Designing a minibinder against a DUF3467 protein

Our target was a DUF3467 domain-containing protein from a Marinimicrobia bacterium, and the sequence used may be just one domain of it. Its binding site consisted of an exposed β-strand, the surface beside that strand, and a loop near the C-terminus.

The target's sequence was: MEEKGQMKQLKIEIPKEVAEGKYSNFTVISHSPAEFVIDFARIMPGQNQAVVQTRVILTPIHAKTLLLTLMDNINKFEQKFGEIRIPEKEMNIPFSPDNELPN

We began with this 68-residue minibinder: NNYYISIAAEIPPSYSLEDRLEMVELIRSAMRSWARQQGVEDNEDYLRIIERLEERIEELEEEIAAQQ

Backbone model:
Amino acid sequence: MEEKGQMKQLKIEIPKEVAEGKYSNFTVISHSPAEFVIDFARIMPGQNQAVVQTRVILTPIHAKTLLLTLMDNINKFEQKFGEIRIPEKEMNIPFSPDNELPN
Amino acid sequence: NNYYISIAAEIPPSYSLEDRLEMVELIRSAMRSWARQQGVEDNEDYLRIIERLEERIEELEEEIAAQQ
């Protein structure tokens, strides 16, 4: 018997199709009281169809934890490589809720 | 309703005005299709997103026209 039932071991497997990854340049985030849904899509010039590459469903607690963890990782990136600048003129699509005042 | 929507998109800074316009038009089309499939075409966030995309399209059309 080679299964090590005495000692709990956690293995993470990344299937081949997942390991290739998905490029995403368009994201829709939605939520209801029970869950957050993140749709990662790819849009290409010269094509008439956008395809959702993956949909991720998160509890509200996990969505908030993801936000904080991503922010920390971005802060570390910026400390090493400089500020990530998001040009306002390049895209006027809001990144914030409707009640944010423009300056 | 208590269903909320926001988006994010990346358009490379190297795009010409014409390529930017095409990209924003594609984003609008994708968002309309998404909202139809989710059954949320009357959602306030969705409608505001579309309005802002249409405003951006108009701005880009004016900029392109100004280039002659």

Every structure and binding effect you will meet here was computed, and none was measured.

In the starting model, binder residues 4, 6, 8 and 10 made backbone hydrogen bonds with the target's His31, Ile29, Thr27 and Asn25, forming an antiparallel strand pair. The binder's first helix lay against the target's Phe26, Val28, Ile43 and Pro45, and its second helix met the C-terminal loop, around the target's Ile93. A script chose the substitutions, each time modifying the best design so far, and they always refer to binder positions.

Here's the takeaway for the first variant, Ala8Ser/Ile11Glu: predicted binding deteriorated sharply. Ala8 had paired with the target's Thr27, while Ile11, in the loop after the binder's strand, had rested against the target's Glu90 and Met91. The variant gave no reliable bound structure. Both substitutions made nonpolar positions polar, but this pair alone could not tell us which mattered.

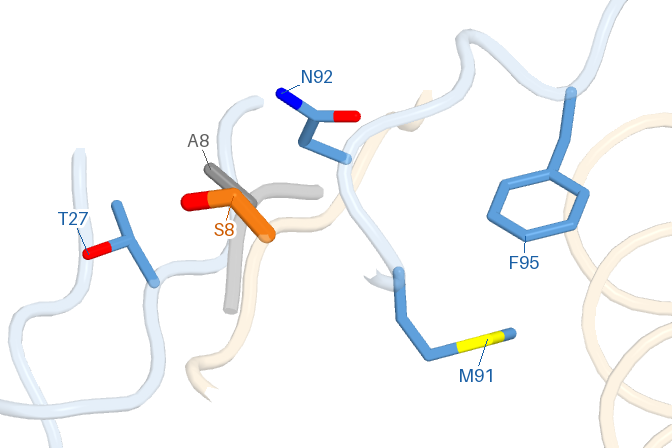
Ala8Ser is shown near the target's Thr27, Met91, Asn92 and Phe95, with the old side chain gray, the new one orange and target residues blue. Dashes in these pictures mark polar contacts in a single prediction; some don't hold up in repeat predictions, and the text doesn't count them.

Predicted affinity for the Ala8Pro variant went far down, again with no trustworthy placement on the target. Proline lacks an amide hydrogen and fits poorly within a paired strand, so it probably disrupted the backbone bonding to the target's Thr27.

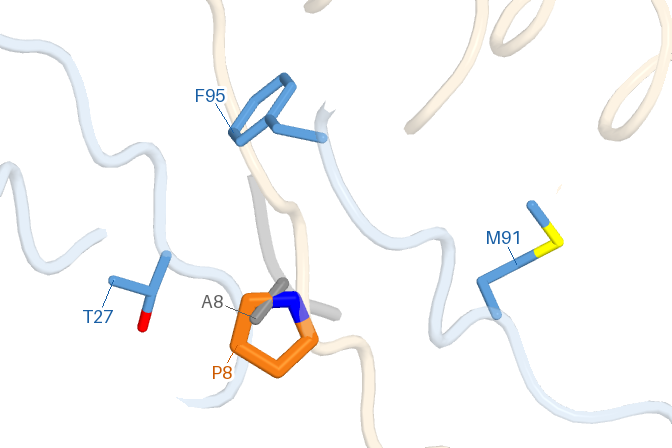
Ala8Pro is shown with the target's Thr27, Met91 and Phe95.

With the starting design as the baseline, Arg56Gln/Glu59Asp kept computed affinity about level. Both positions were in the second helix. Arg56 had leaned on the target's Lys89 and hydrogen bonded to its backbone, whereas glutamine touched the target's Met91 instead. Position 59 made no lasting contact either way. The arginine's hydrogen bond thus seemed dispensable, and we kept the starting design.

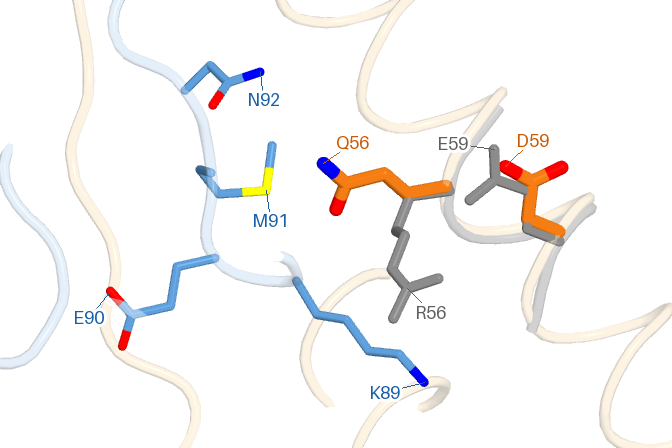
Arg56Gln/Glu59Asp is shown beside the target's Lys89, Glu90, Met91 and Asn92.

Glu59Arg, by prediction, left the binder holding the target about as tightly. Neither side chain engaged the target steadily, which probably explains why even a charge reversal passed unnoticed. It was not kept.

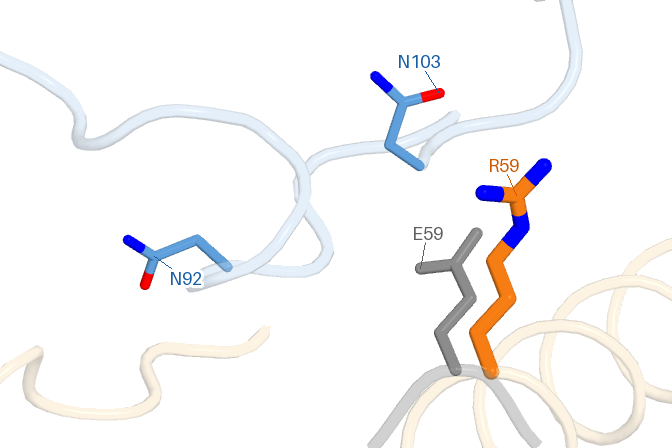
Glu59Arg is shown with the target's Asn92 and Asn103.

For Tyr3Trp/Glu58Ala, the takeaway was that modelled binding held steady. Just ahead of the binder's strand, Tyr3 had touched the target's Ser30 and His31 and hydrogen bonded to Ser30. Tryptophan gave up that bond but spread onto the target's Ser32, Glu35 and Val37, perhaps an even trade. Position 58, in the second helix, stayed clear of the target. Neither substitution was adopted from this variant.

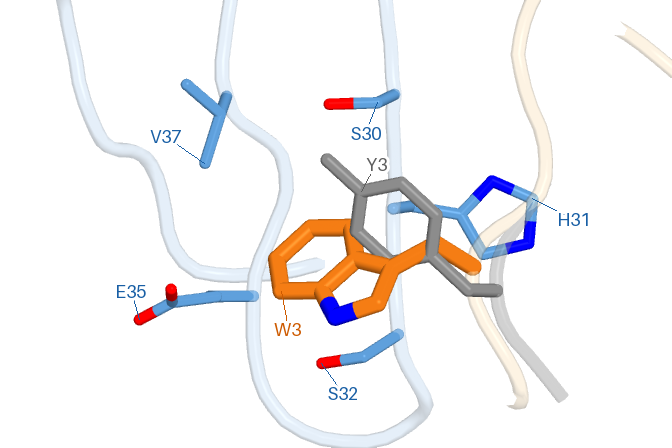
Tyr3Trp is shown against the target's Ser30, His31, Ser32, Glu35 and Val37.

Predicted affinity for Ile5Asp/Ala9Leu fell steeply. Both residues belonged to the binder's strand, where Ile5 had grazed the target's Val28, Ile29 and Ser30, and Ala9 had lain near the target's Phe26, Met91 and Ile93. No dependable complex emerged. Aspartate is a poor strand former, and leucine may have been too bulky, so either could have been responsible.

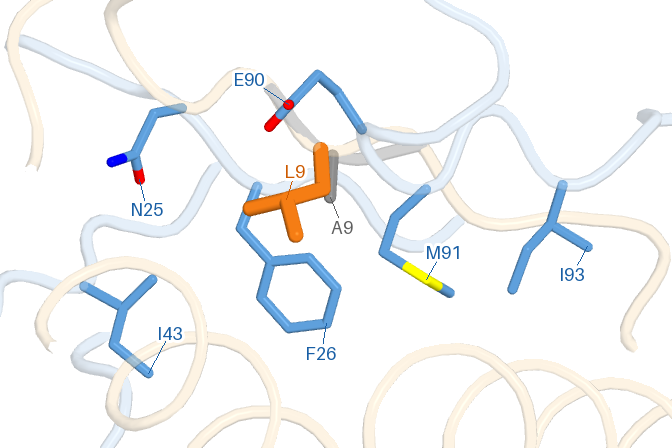
Ala9Leu is shown among the target's Asn25, Phe26, Ile43, Glu90, Met91 and Ile93.

Relative to the starting design, Leu53Trp lowered computed affinity. From the second helix, both side chains touched the target's Ile93. Elsewhere, binder Glu10 gained contacts with the target's Tyr23 and Asn25, and binder Ala30 reached the target's Phe26, while binder Glu22 slipped off the target's Pro45. The large ring may have nudged the helices, though these contacts did not explain the decline.

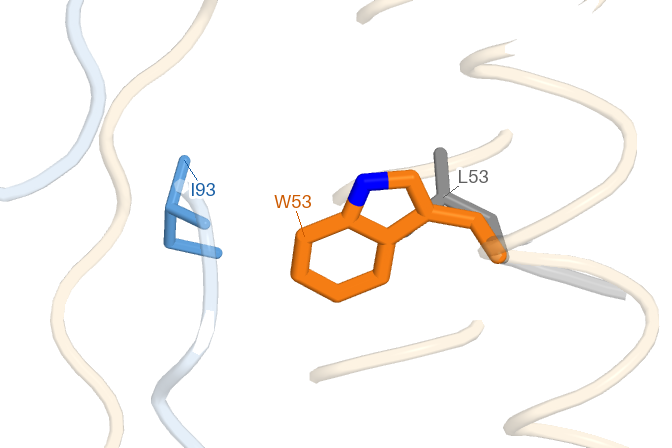
Leu53Trp is shown next to the target's Ile93.

Ile11Glu on its own was predicted to leave the binder gripping far less tightly, with no convincing bound arrangement. It put a negative charge where a hydrophobic side chain had met the target's Met91 and acidic Glu90, plausibly costing packing and adding repulsion. This substitution was enough to account for our first variant, leaving the effect of Ala8Ser unknown.

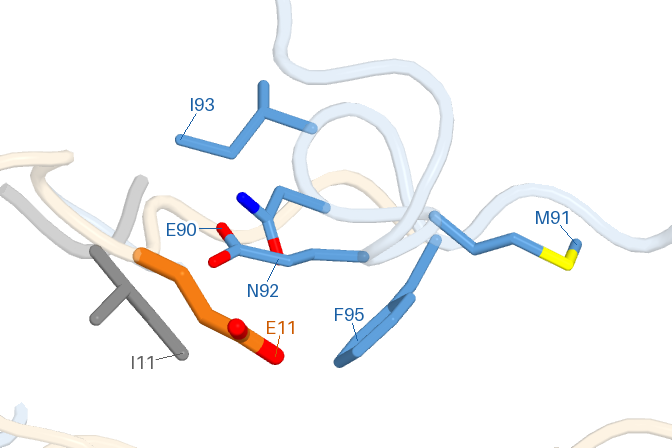
Ile11Glu is shown near the target's Glu90, Met91, Asn92, Ile93 and Phe95.

Here's the takeaway for Tyr4Gly: predicted binding improved. At the start of the binder's strand, tyrosine had both lain against the target's His31 and paired with its backbone. Glycine retained only the backbone pairing, and binder Tyr3 lost touch with that histidine too. Lost contacts hardly explain a gain, but perhaps glycine let the end of the strand settle with less strain. This became the best design so far.

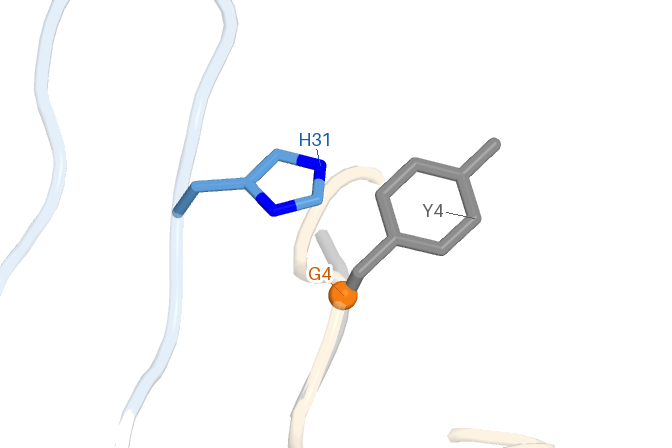
Tyr4Gly is shown opposite the target's His31.

Predicted affinity for the Arg52Glu variant, built on that new design, stayed about the same. This second-helix position exchanged contact with the target's Ile93 for contact with its Phe95. Binder Leu53 also left the target's Met91, and binder Glu63 lost a salt bridge to the target's Lys89. Positive charge was apparently unnecessary here, and the variant was set aside.

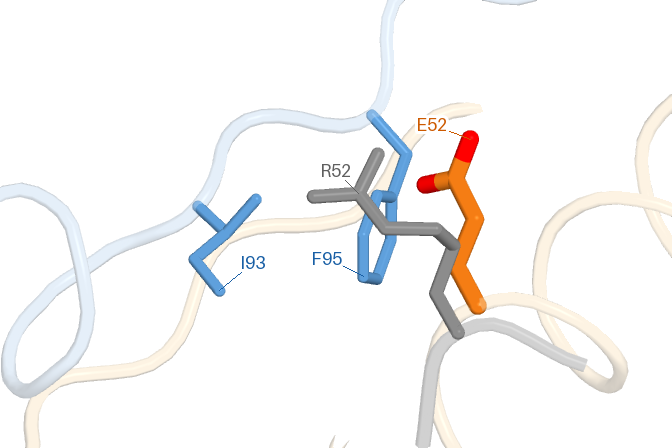
Arg52Glu is shown with the target's Ile93 and Phe95.

Against the best design so far, Gln38Ala kept modelled affinity near baseline. Late in the first helix, glutamine had only brushed the target's Arg55, and alanine made no steady contact. The salt bridge from binder Glu63 to the target's Lys89 vanished again, suggesting that neither interaction contributed much. Gln38 stayed.

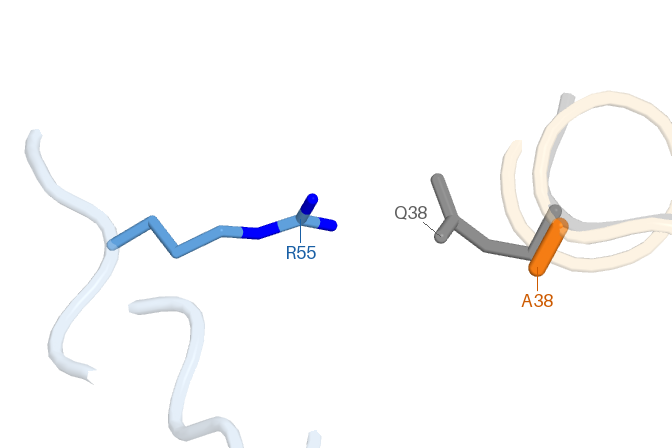
Gln38Ala is shown near the target's Arg55.

Ser6Met was expected to leave the binder attached less tightly. The strand's backbone still paired with the target's Ile29, and methionine reached the target's Pro94, but binder Leu53 lost the target's Met91. One reading is that the longer side chain disturbed how the C-terminal loop lay against the binder.

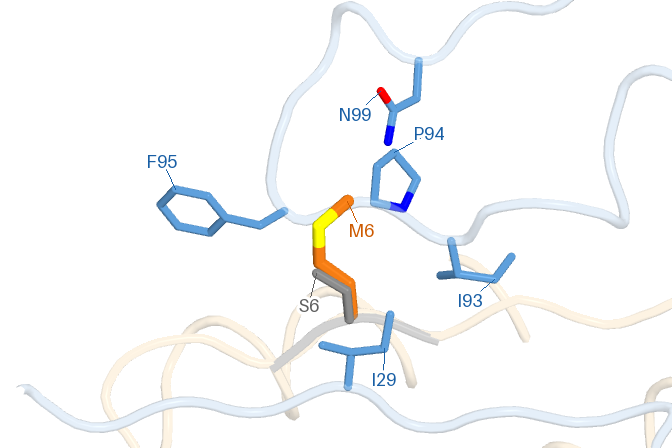
Ser6Met is shown with the target's Ile29, Ile93, Pro94, Phe95 and Asn99.

The takeaway for Ile5Leu was that computed binding held steady. Isoleucine had skimmed several target residues from its place in the strand, while leucine settled against the target's Ser30. Similar size and hydrophobicity probably made the two interchangeable, and we retained isoleucine.

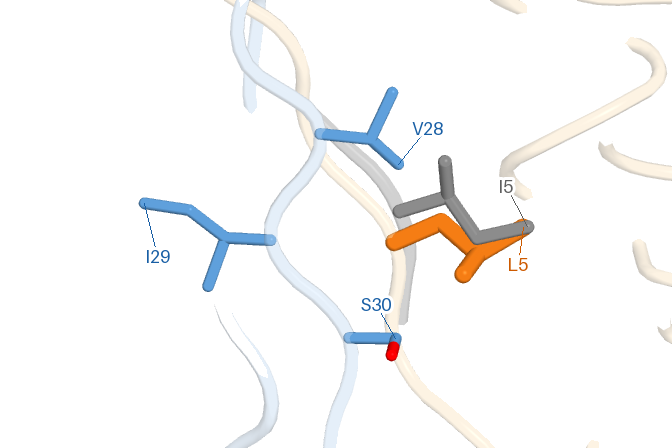
Ile5Leu is shown alongside the target's Val28, Ile29 and Ser30.

Predicted affinity for Ser6Glu/Glu10Arg went down. Both strand positions preserved their backbone bonds, to the target's Ile29 and Asn25 respectively, and binder Met23 even picked up the target's Met44. The contacts offered no explanation. A second long side chain at position 6 fitted the idea that small was preferable there, but Glu10Arg could equally have been the cause.

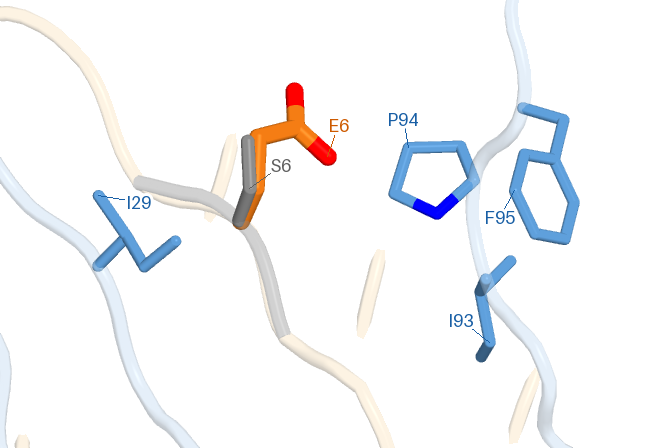
Ser6Glu is shown with the target's Ile29, Ile93, Pro94 and Phe95.

With the Tyr4Gly design as the baseline, Tyr3Trp/Ile27Val raised modelled affinity. Position 3 shifted from the target's Ser32 to its Ser30, and in the first helix valine kept isoleucine's contacts with the target's Phe26 and Ile43. Binder Leu26 gained the target's Pro45 and binder Ala30 gained the target's Phe26, while binder Tyr15 and Glu22 let go of Pro45, and Glu22 lost its hydrogen bond to the target's Gly46. The smaller valine may have let the helix reseat on this hydrophobic patch. Still, neither substitution was tested alone, and the earlier Tyr3Trp variant had a different background, so credit stayed with the pair. Both entered the best design so far.

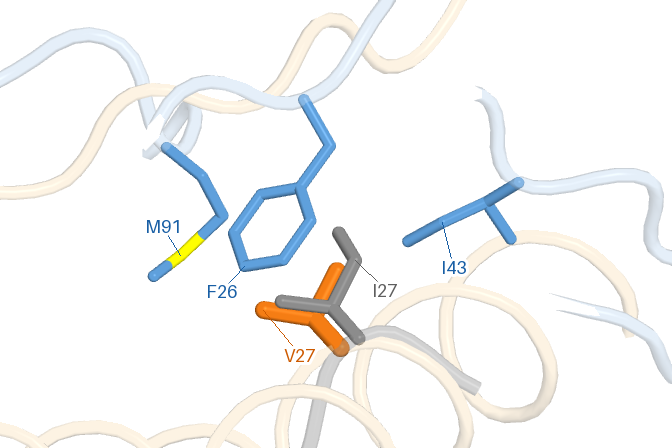
Ile27Val is shown against the target's Phe26, Ile43 and Met91.

Ile49Lys, by prediction, left the binder holding on far less tightly. This second-helix isoleucine had made no steady contact with the target. Lysine reached the target's Pro94, but binder Ala9 lost the packing and backbone bonding it had by then established with the target's Met91. Isoleucine may have supported the binder's own core, where a charge would be costly, and so helped position the interface indirectly.

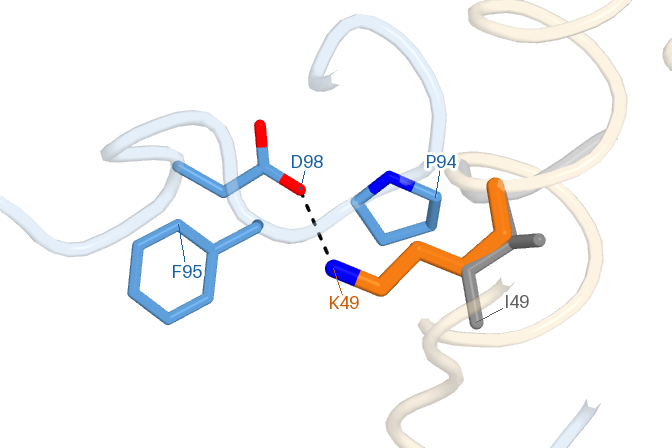
Ile49Lys is shown near the target's Pro94, Phe95 and Asp98.

Here's the takeaway for Ala9Glu/Arg48Lys: predicted binding deteriorated badly, and no credible complex formed. Ala9 had fitted against the target's Met91, and Arg48, in the second helix, against its Phe95. Since arginine to lysine is conservative, the larger, charged residue at position 9 was the likelier cause. That echoed the Ala9Leu variant, although neither one isolated this position.

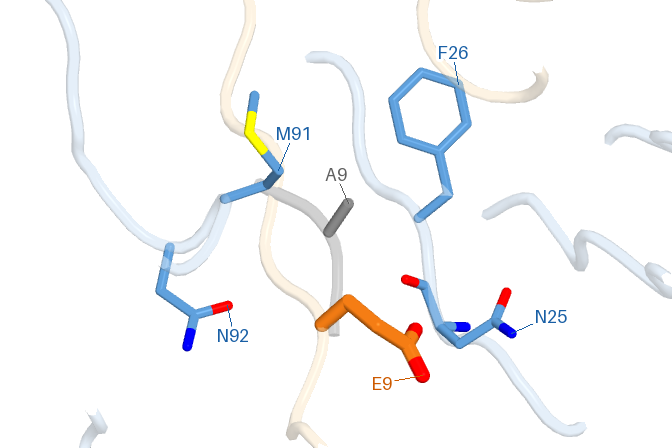
Ala9Glu is shown with the variant laid onto the earlier design's pose, near the target's Asn25, Phe26, Met91 and Asn92.

Predicted affinity for the Gly4Tyr variant went down. The restored tyrosine kept its backbone pairing and again covered the target's His31, and binder Trp3 gained the target's His31 and Val37. So glycine was favored in both backgrounds despite touching less, perhaps because of backbone geometry.

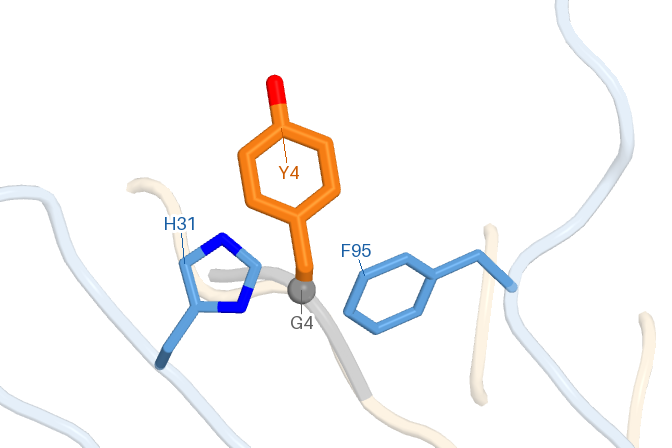
Gly4Tyr is shown beside the target's His31.

Compared with the best design so far, Leu26Val lowered computed affinity. In the first helix, leucine had spanned the target's Ile43 and Pro45, but valine reached only Ile43, which its neighbor Val27 no longer touched. Binder Glu22 regained its bond to the target's Gly46, and binder Val24 met the target's Met91, evidently without compensating. Valine's shorter reach and weaker helix preference could both have contributed.

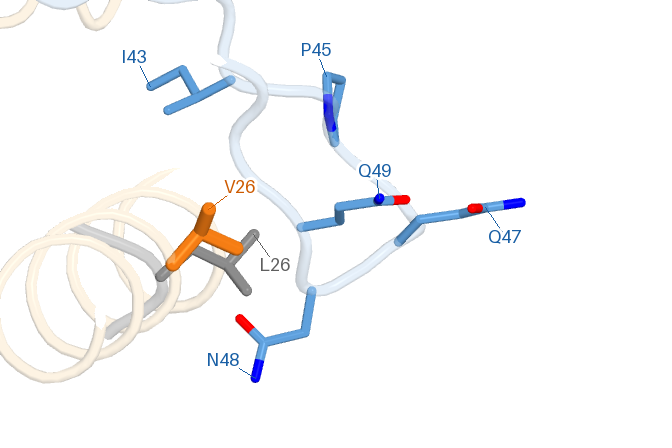
Leu26Val is shown with the target's Ile43, Pro45, Gln47, Asn48 and Gln49.

The best design overall therefore carried Tyr3Trp/Tyr4Gly/Ile27Val. It was predicted to bind far better than the starting design, with a confidently modelled interface.

Its sequence was: NNWGISIAAEIPPSYSLEDRLEMVELVRSAMRSWARQQGVEDNEDYLRIIERLEERIEELEEEIAAQQ

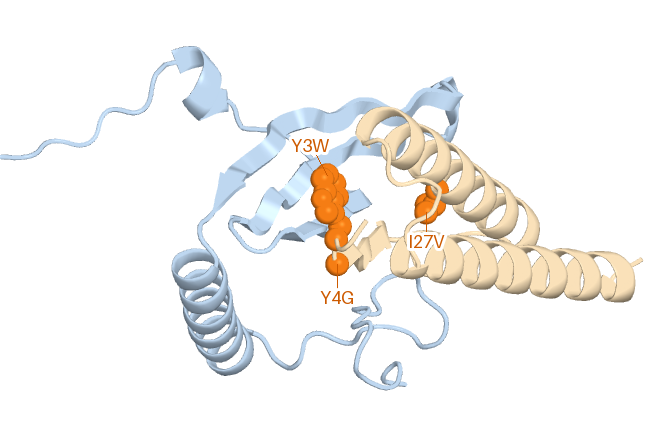
The whole final complex is shown with the target pale blue, the binder pale orange, and side chains that differ from the start as orange spheres.

So what did this target want? The predictions favored a binder strand paired through positions 4, 6, 8 and 10 with the target's His31, Ile29, Thr27 and Asn25. Along it, they favored glycine at 4 and, less certainly, small residues at 6 and 9, with Ala9 bonding to the target's Met91. Hydrophobic binder residues covered the adjoining surface: Ile7, Met23, Leu26, Val27, Ala30, Met31 and Trp34 met the patch formed by the target's Phe26, Val28, Ile43 and Pro45, with Trp34 also hydrogen bonding to the target's Asp39. Of these, only positions 26 and 27 were varied. Leucine was preferred at 26, and valine at 27 was favored in combination with Trp3.

The predictions argued against proline at binder position 8, glutamate in place of Ile11, lysine in place of Ile49, and tryptophan in place of Leu53. They tolerated the changes tried at positions 38, 52, 56, 58 and 59. Overall, they favored intact strand pairing and well-fitted hydrophobic side chains over extra contacts for their own sake.